# Binder mutations at the surface of a DUF3499 family protein

The surface covered on this Cryobacterium DUF3499 family protein combines a cluster of aromatic side chains with loops bearing polar and small nonpolar residues. The minibinder meets it mainly with its second, third and fifth helices.

Target sequence, possibly a single domain: MTFRPCSRVACLEPSVATLTFDYGESLAVLGPLSGRKEPHSFDLCSRHAERTRAPQGWQLMRHRLLADDPDSVR

Starting binder: SSPRERLRRFVRRNLGPRARIVAAMGADDIDLRFSLAVQFLRADGRRHLLRKFRRFVLRNMGSKAREYAAYIDRALQ

Predicted complex (target, then binder):
């Protein structure tokens, strides 16, 4: 499993989610951590993923995340 | 003007089409706004602009300046 830290400055927690953006639809998508780091994506730990909010004028789509508990890999 | 307003202006002037999402996502979270801006510039290969951003941060972000500059340095590595 590839480890990538949370992209938010001052955060050292491992990432569990990937945030991406669709400018044509004004849509932010928060989904499971992508298999590889994608350009123009933003990886987040569980805390910052849960605190992500839709910007004004945008929609936020949340996919199910399986990382409720960092220790719960099975 | 405040550090928050100066950062908003820097993003507006320098992030092109990404400036809108950075401003919207970081409306109440200056750390998030900063982080998004850096990661987009990194992904776009804008190394000169990242160096400009580092100088801006050191002059404008007060107590956050060192941490923000270090973050930019990691993005440049």
């Amino acid at each position: 499993m590839t480890f990538r830290p949370c992209s938010r400055v001052a955060c050292l927690e491992p990432s569990v989610a990937t945030l991406t953006f669709d400018y044509g639809e004004s849509l932010a998508v928060l989904g499971p951590l992508s298999g590889r780091k994608e350009p123009h994506s933003f990886d987040l730990c569980s805390r910052h993923a849960e605190r992500t909010r839709a910007p004004q004028g945008w929609q936020l789509m949340r996919h199910r995340l399986l990382a409720d508990d960092p220790d719960s890999v099975r | 003007s405040s550090p928050r307003e100066r950062l908003r202006r820097f993003v507006r002037r320098n992030l092109g089409p990404r400036a809108r999402i950075v401003a919207a996502m970081g409306a109440d979270d200056i750390d998030l706004r900063f982080s998004l801006a850096v990661q987009f510039l990194r992904a776009d290969g804008r190394r000169h602009l990242l160096r400009k951003f580092r100088r801006f941060v050191l002059r404008n972000m007060g107590s956050k300046a060192r941490e923000y500059a270090a973050y930019i340095d990691r993005a440049l590595q």

All structures are models, and every binding effect is a prediction from scoring them, not a measurement. Each trial mutates the template, meaning the best binder so far.

## Helices 2 and 3 across the target face

The first trial, p.Arg18Tyr + p.Gln39Met, is predicted to stabilize the complex and becomes the template. On helix 2, Tyr18 gives up arginine's hydrogen bond to target His40 but lies against both His40 and Tyr23. On helix 3, Met39 extends glutamine's contact with target Phe42 to Phe21 and His40. Fuller coverage of these rings probably helps, though neither mutation is isolated.

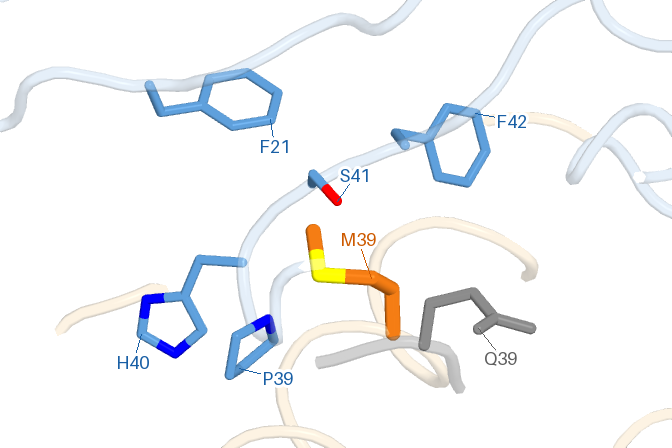
Binder p.Gln39Met near target Phe21, His40 and Phe42, with the old side chain gray, the new one orange and target residues blue. Each close-up shows one of several predicted models, with close polar atoms joined by dashes; the description keeps to bonds found in a majority of the models.

The combination p.Met25Ile + p.Asp31Gln + p.Phe40Tyr + p.Glu67Lys is far inferior by the score. No reliable binding arrangement emerges. The replaced residues touch target Pro55, Arg8, Val9, Phe21 and Ala10, and glutamine cannot reproduce Asp31's salt bridge to Arg8, but the cause remains unassigned.

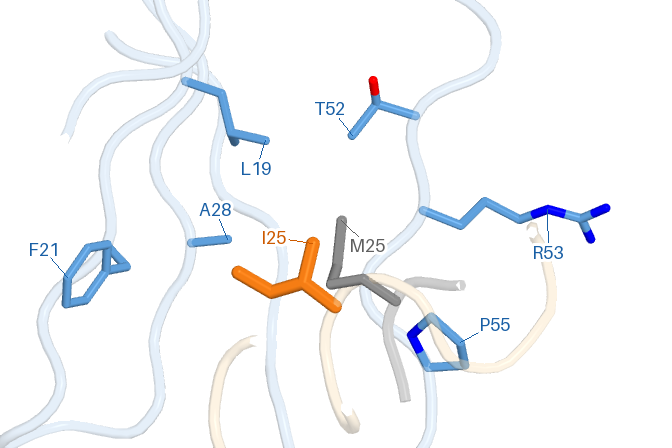
Binder p.Met25Ile near target Phe21, Ala28 and Pro55.

With p.Ala24Ile + p.Leu32Phe + p.Ser35Trp + p.Leu36Met, the predicted destabilization is large, and the binder's placement is again uncertain. In the template, Ala24 meets target Pro55, the other three surround Phe42, and Ser35 hydrogen-bonds to the target's Val9 backbone. The added bulk may not fit.

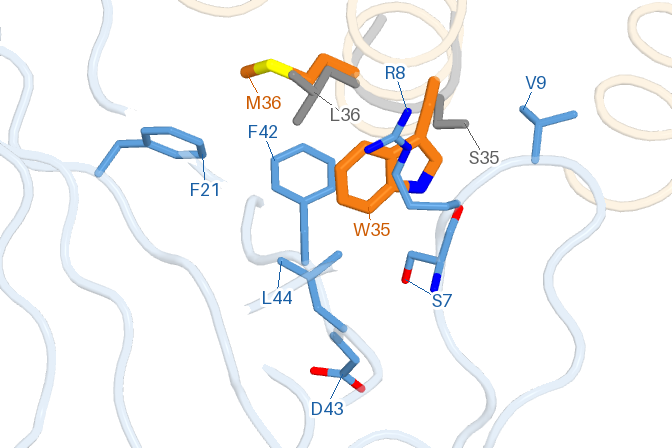
Binder p.Ser35Trp + p.Leu36Met near target Val9, Phe21 and Phe42.

Alone, p.Tyr18Glu leaves the score about level, so tyrosine stays. Glutamate still touches target Tyr23 but loses His40, suggesting that this position does not require a ring.

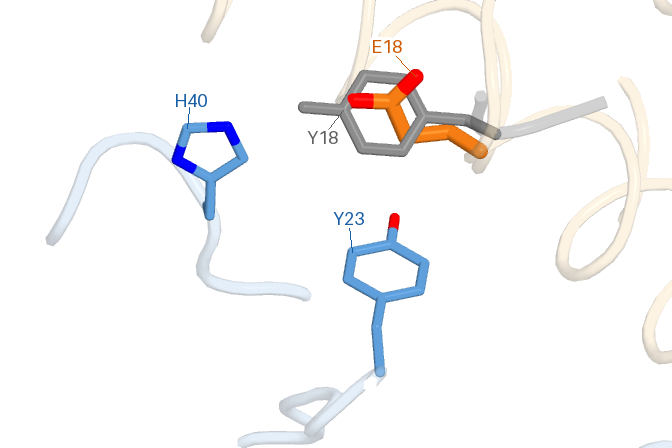
Binder p.Tyr18Glu beside target Tyr23 and His40.

The pair p.Ile21Leu + p.Phe40Ala is inferior by the score. Leucine retains target Phe21, Pro55 and Trp58 but loses Tyr23, while alanine cannot reach Phe21 as phenylalanine does. Binder Asp44 also loses its hydrogen bond to target His40. Thinner packing over the aromatic cluster is a plausible cause.

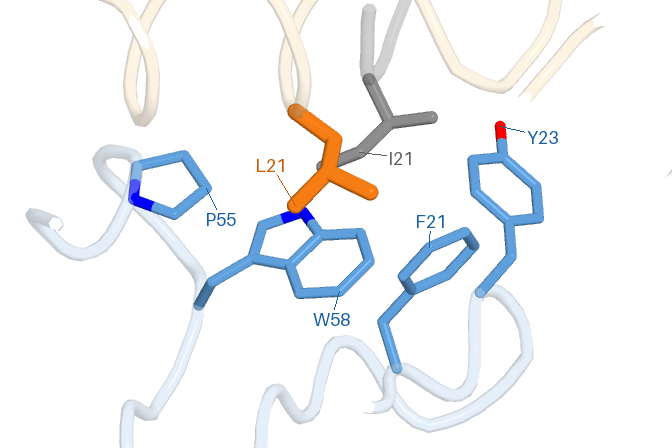
Binder p.Ile21Leu among target Phe21, Tyr23, Pro55 and Trp58.

Next, p.Tyr18Phe + p.Asp31Met + p.Leu36Glu + p.Phe40Tyr is predicted to destabilize the complex severely. The model cannot place this variant with confidence. Removing Asp31's salt bridge to target Arg8 may contribute, as may putting a charge where Leu36 rests on target Phe21 and Phe42.

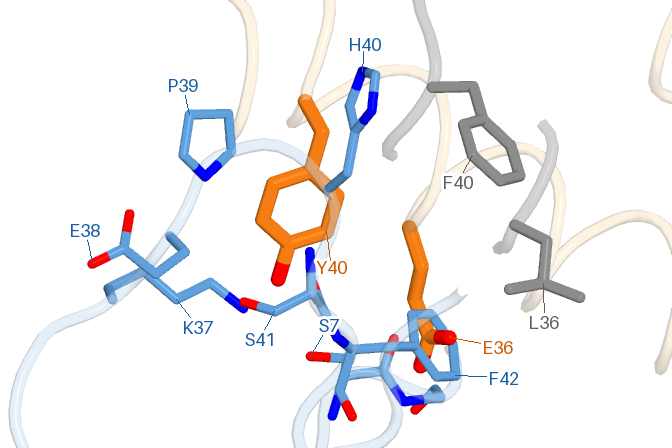
Binder p.Phe40Tyr + p.Leu36Glu near target His40 and Phe42, with the variant overlaid on the template's pose.

## The aromatic cluster and the Arg8 loop

The score rates p.Ile21Glu + p.Glu67Asp far below the template. The binder shifts, and Glu21 hydrogen-bonds to target Trp58 but abandons Phe21 and Tyr23. On helix 5, the shorter Asp67 only grazes target Val9, whereas glutamate covers Val9 and Ala10. One new hydrogen bond apparently cannot repay the lost packing.

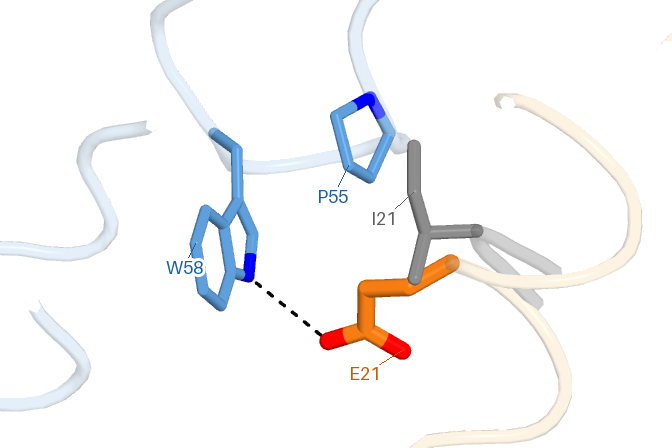
Binder p.Ile21Glu beside target Pro55 and Trp58, with the old binder overlaid on the new pose.

A large predicted destabilization follows p.Asp31Glu + p.Leu32Gln + p.Phe40Leu + p.Glu67Asp. Glu31 preserves the salt bridge to target Arg8, and Leu40 still meets Phe21. However, Gln32 trades packing on target Phe42 for a hydrogen bond to Thr52, Asp67 has no lasting contact, and binder Asp44 releases His40. These losses may add up.

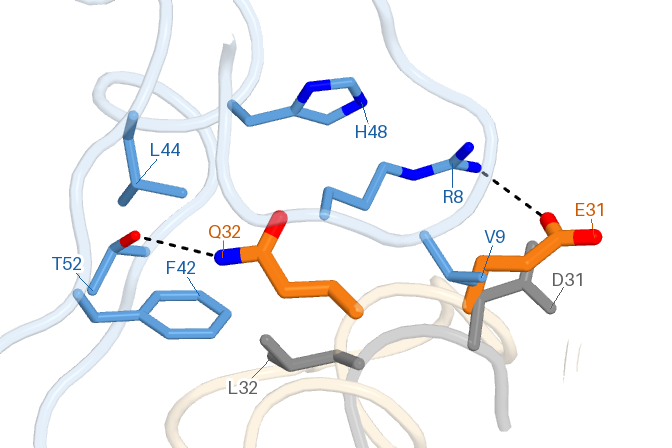
Binder p.Asp31Glu + p.Leu32Gln near target Arg8, Phe42 and Thr52.

The variant p.Asp31Glu + p.Ser35Lys + p.Phe40Tyr + p.Asp44Asn is markedly inferior by the score. It has no dependable docked model. Lysine replaces the small serine with a long cation near target Arg8, which could cause crowding or repulsion, although the other mutations cloud that reading.

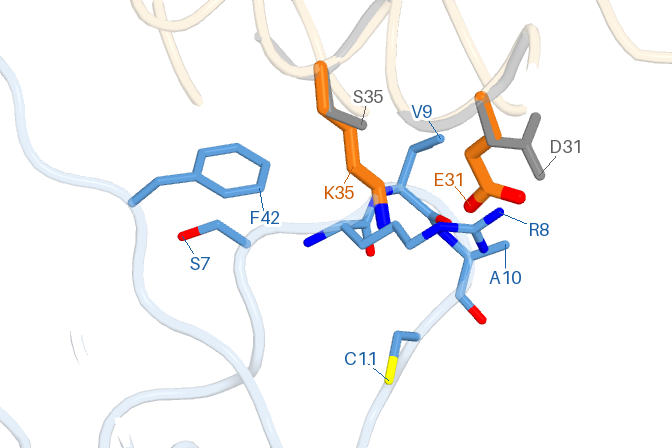
Binder p.Ser35Lys + p.Asp31Glu near target Arg8, Val9 and Phe42, with the variant overlaid on the template's pose.

Together, p.Asp29Gln + p.Phe34Trp are predicted to destabilize the complex greatly, leaving the binding geometry unresolved. Asp29, in a binder loop, forms a salt bridge to target Arg8, and Phe34 leans on Val9. Either the lost charge or the larger ring could be responsible.

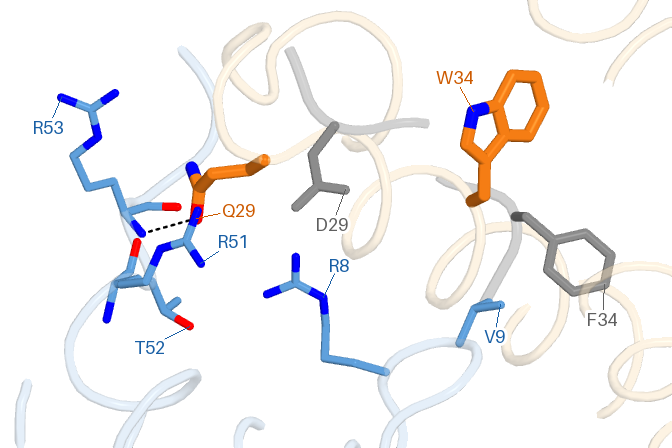
Binder p.Asp29Gln + p.Phe34Trp near target Arg8 and Val9.

By itself, p.Ser35Gln is far inferior by the score, and no convincing complex is modelled. Serine touches target Phe42 while hydrogen-bonding to the Val9 backbone. Glutamine is polar too, so its length is the likelier problem, consistent with the tryptophan and lysine variants.

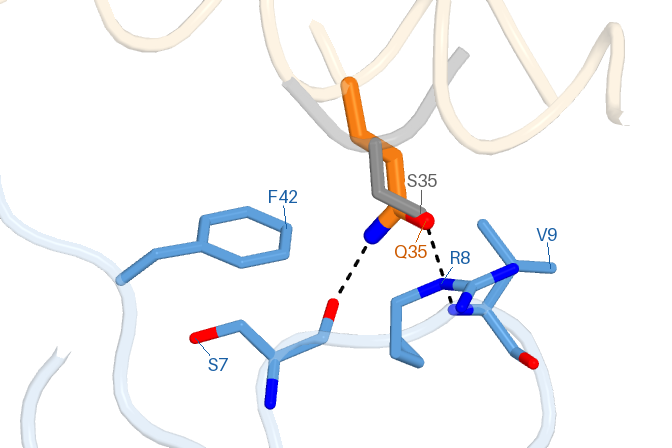
Binder p.Ser35Gln near target Ser7, Arg8, Val9 and Phe42.

## Around target Pro55 and Trp58

The single mutation p.Met25Phe is predicted to stabilize the complex and is carried forward. Methionine touches only target Pro55, whereas the ring also reaches Phe21, Ala28 and Trp58. It appears to fill a nonpolar hollow, taking over Pro55 from binder Ile21.

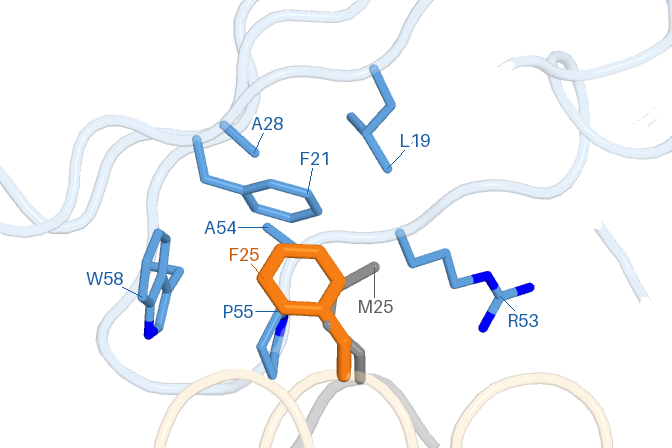
Binder p.Met25Phe among target Phe21, Ala28, Pro55 and Trp58.

The set p.Phe10Trp + p.Ile21Val + p.Ala27Lys + p.Ile30Glu is superior by the score, and all four enter the template. Val21 keeps isoleucine's contacts with target Phe21, Tyr23 and Trp58, and binder Met39 picks up Ser41. The other three positions make no steady target contact before or after, so the contacts do not explain the gain.

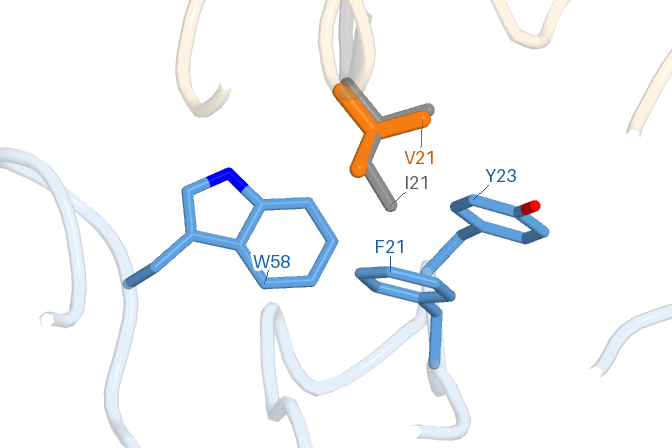
Binder p.Ile21Val beside target Phe21, Tyr23 and Trp58.

## The His40 and Val9 loops

For p.Ser35Pro + p.Phe40Leu + p.Asp44Tyr + p.Glu67Ser, the prediction is strong destabilization. Proline fits against target Ser7, Val9 and Phe42, but lacks serine's hydrogen bond and may distort helix 3. Leu40 keeps only Phe21 of the target's Phe21, Tyr23 and His40, which Phe40 now spans. Tyr44 loses the bond to His40, and Ser67 scarcely reaches Val9.

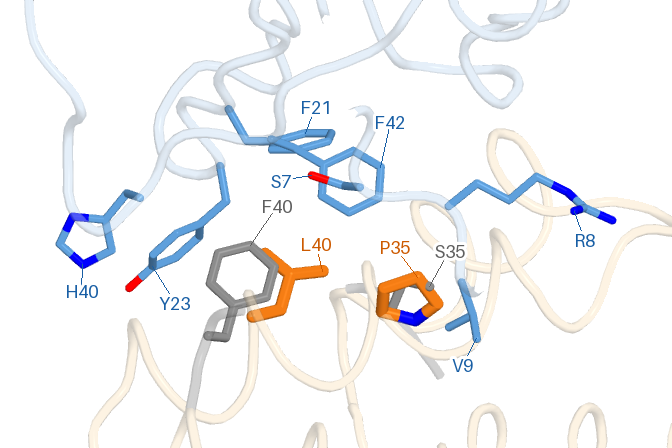
Binder p.Ser35Pro + p.Phe40Leu near target Val9, Phe21, His40 and Phe42.

The mutations p.Val21Gly + p.Met39Phe + p.Phe40Gln + p.Asp44Asn are jointly inferior by the score. Phe39 keeps methionine's partners, target His40, Ser41 and Phe42. Gly21 and Gln40 only brush the aromatic cluster, however, and Asn44 forms no bond to His40. Those losses are the likelier explanation.

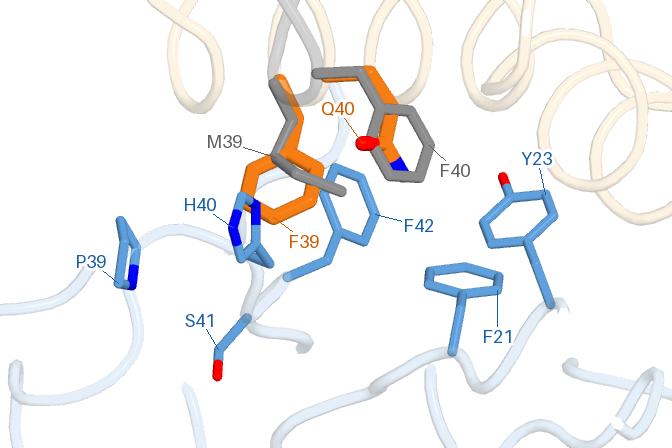
Binder p.Met39Phe + p.Phe40Gln near target Phe21, Tyr23, His40 and Phe42.

With p.Tyr71Asn, predicted stability is essentially unchanged, and the template keeps tyrosine. Asparagine on helix 5 still touches target Val9 but drops the hydrogen bond to the Ser7 backbone, which therefore seems dispensable.

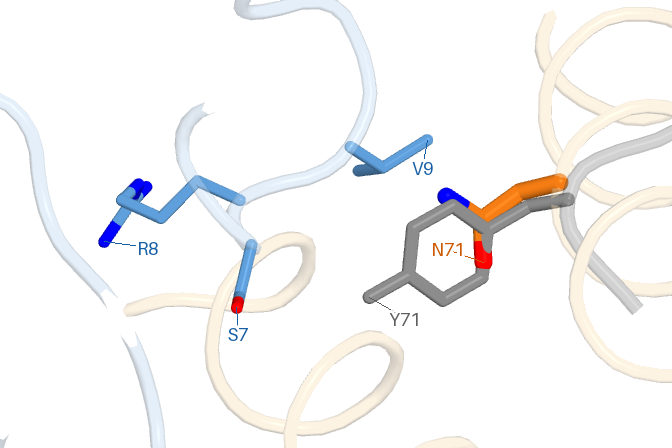
Binder p.Tyr71Asn beside target Ser7, Arg8 and Val9.

## What the target wants

The best design carries p.Phe10Trp + p.Arg18Tyr + p.Ile21Val + p.Met25Phe + p.Ala27Lys + p.Ile30Glu + p.Gln39Met. It is far superior to the start by the score, and its interface is modelled with confidence.

Final binder: SSPRERLRRWVRRNLGPYARVVAAFGKDDEDLRFSLAVMFLRADGRRHLLRKFRRFVLRNMGSKAREYAAYIDRALQ

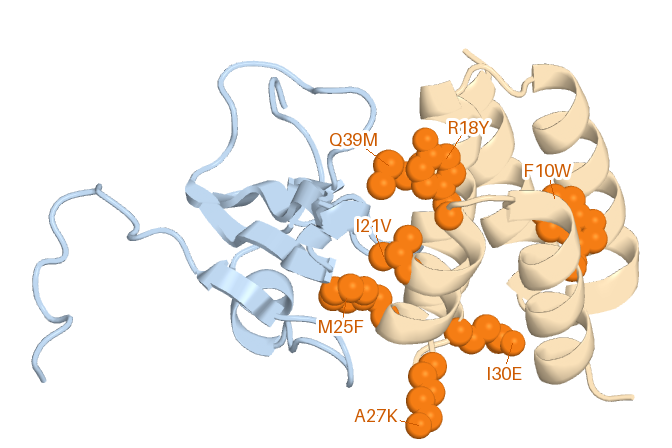
The final complex, with the target pale blue, the binder pale orange and side chains differing from the start as orange spheres.

The predictions favor nonpolar coverage of the target's aromatic cluster. On the binder, that means phenylalanine at 25 against target Ala28, Pro55 and Trp58, valine or isoleucine at 21, and phenylalanine at 40 over target Phe21. Binder Leu32, Leu36 and Met39 cover target Phe42. Of these preferences, only Phe25 is established by a single mutation.

At the target's Arg8 and Val9 loop, the predictions favor a small hydrogen-bonding serine at binder position 35. Grouped mutations give weaker support for keeping binder Asp29 by target Arg8, Asp44 by His40, and Glu67 long enough to reach Val9 and Ala10. Binder positions 18 and 71 each tolerate the polar replacement tested alone.

The changes to avoid, on these predictions, are longer side chains or proline at binder position 35, charges within the nonpolar patch, and smaller residues at 40. Tyrosine at 40 is also suspect, since every variant carrying it lacks a reliable placement, although it is never tested alone.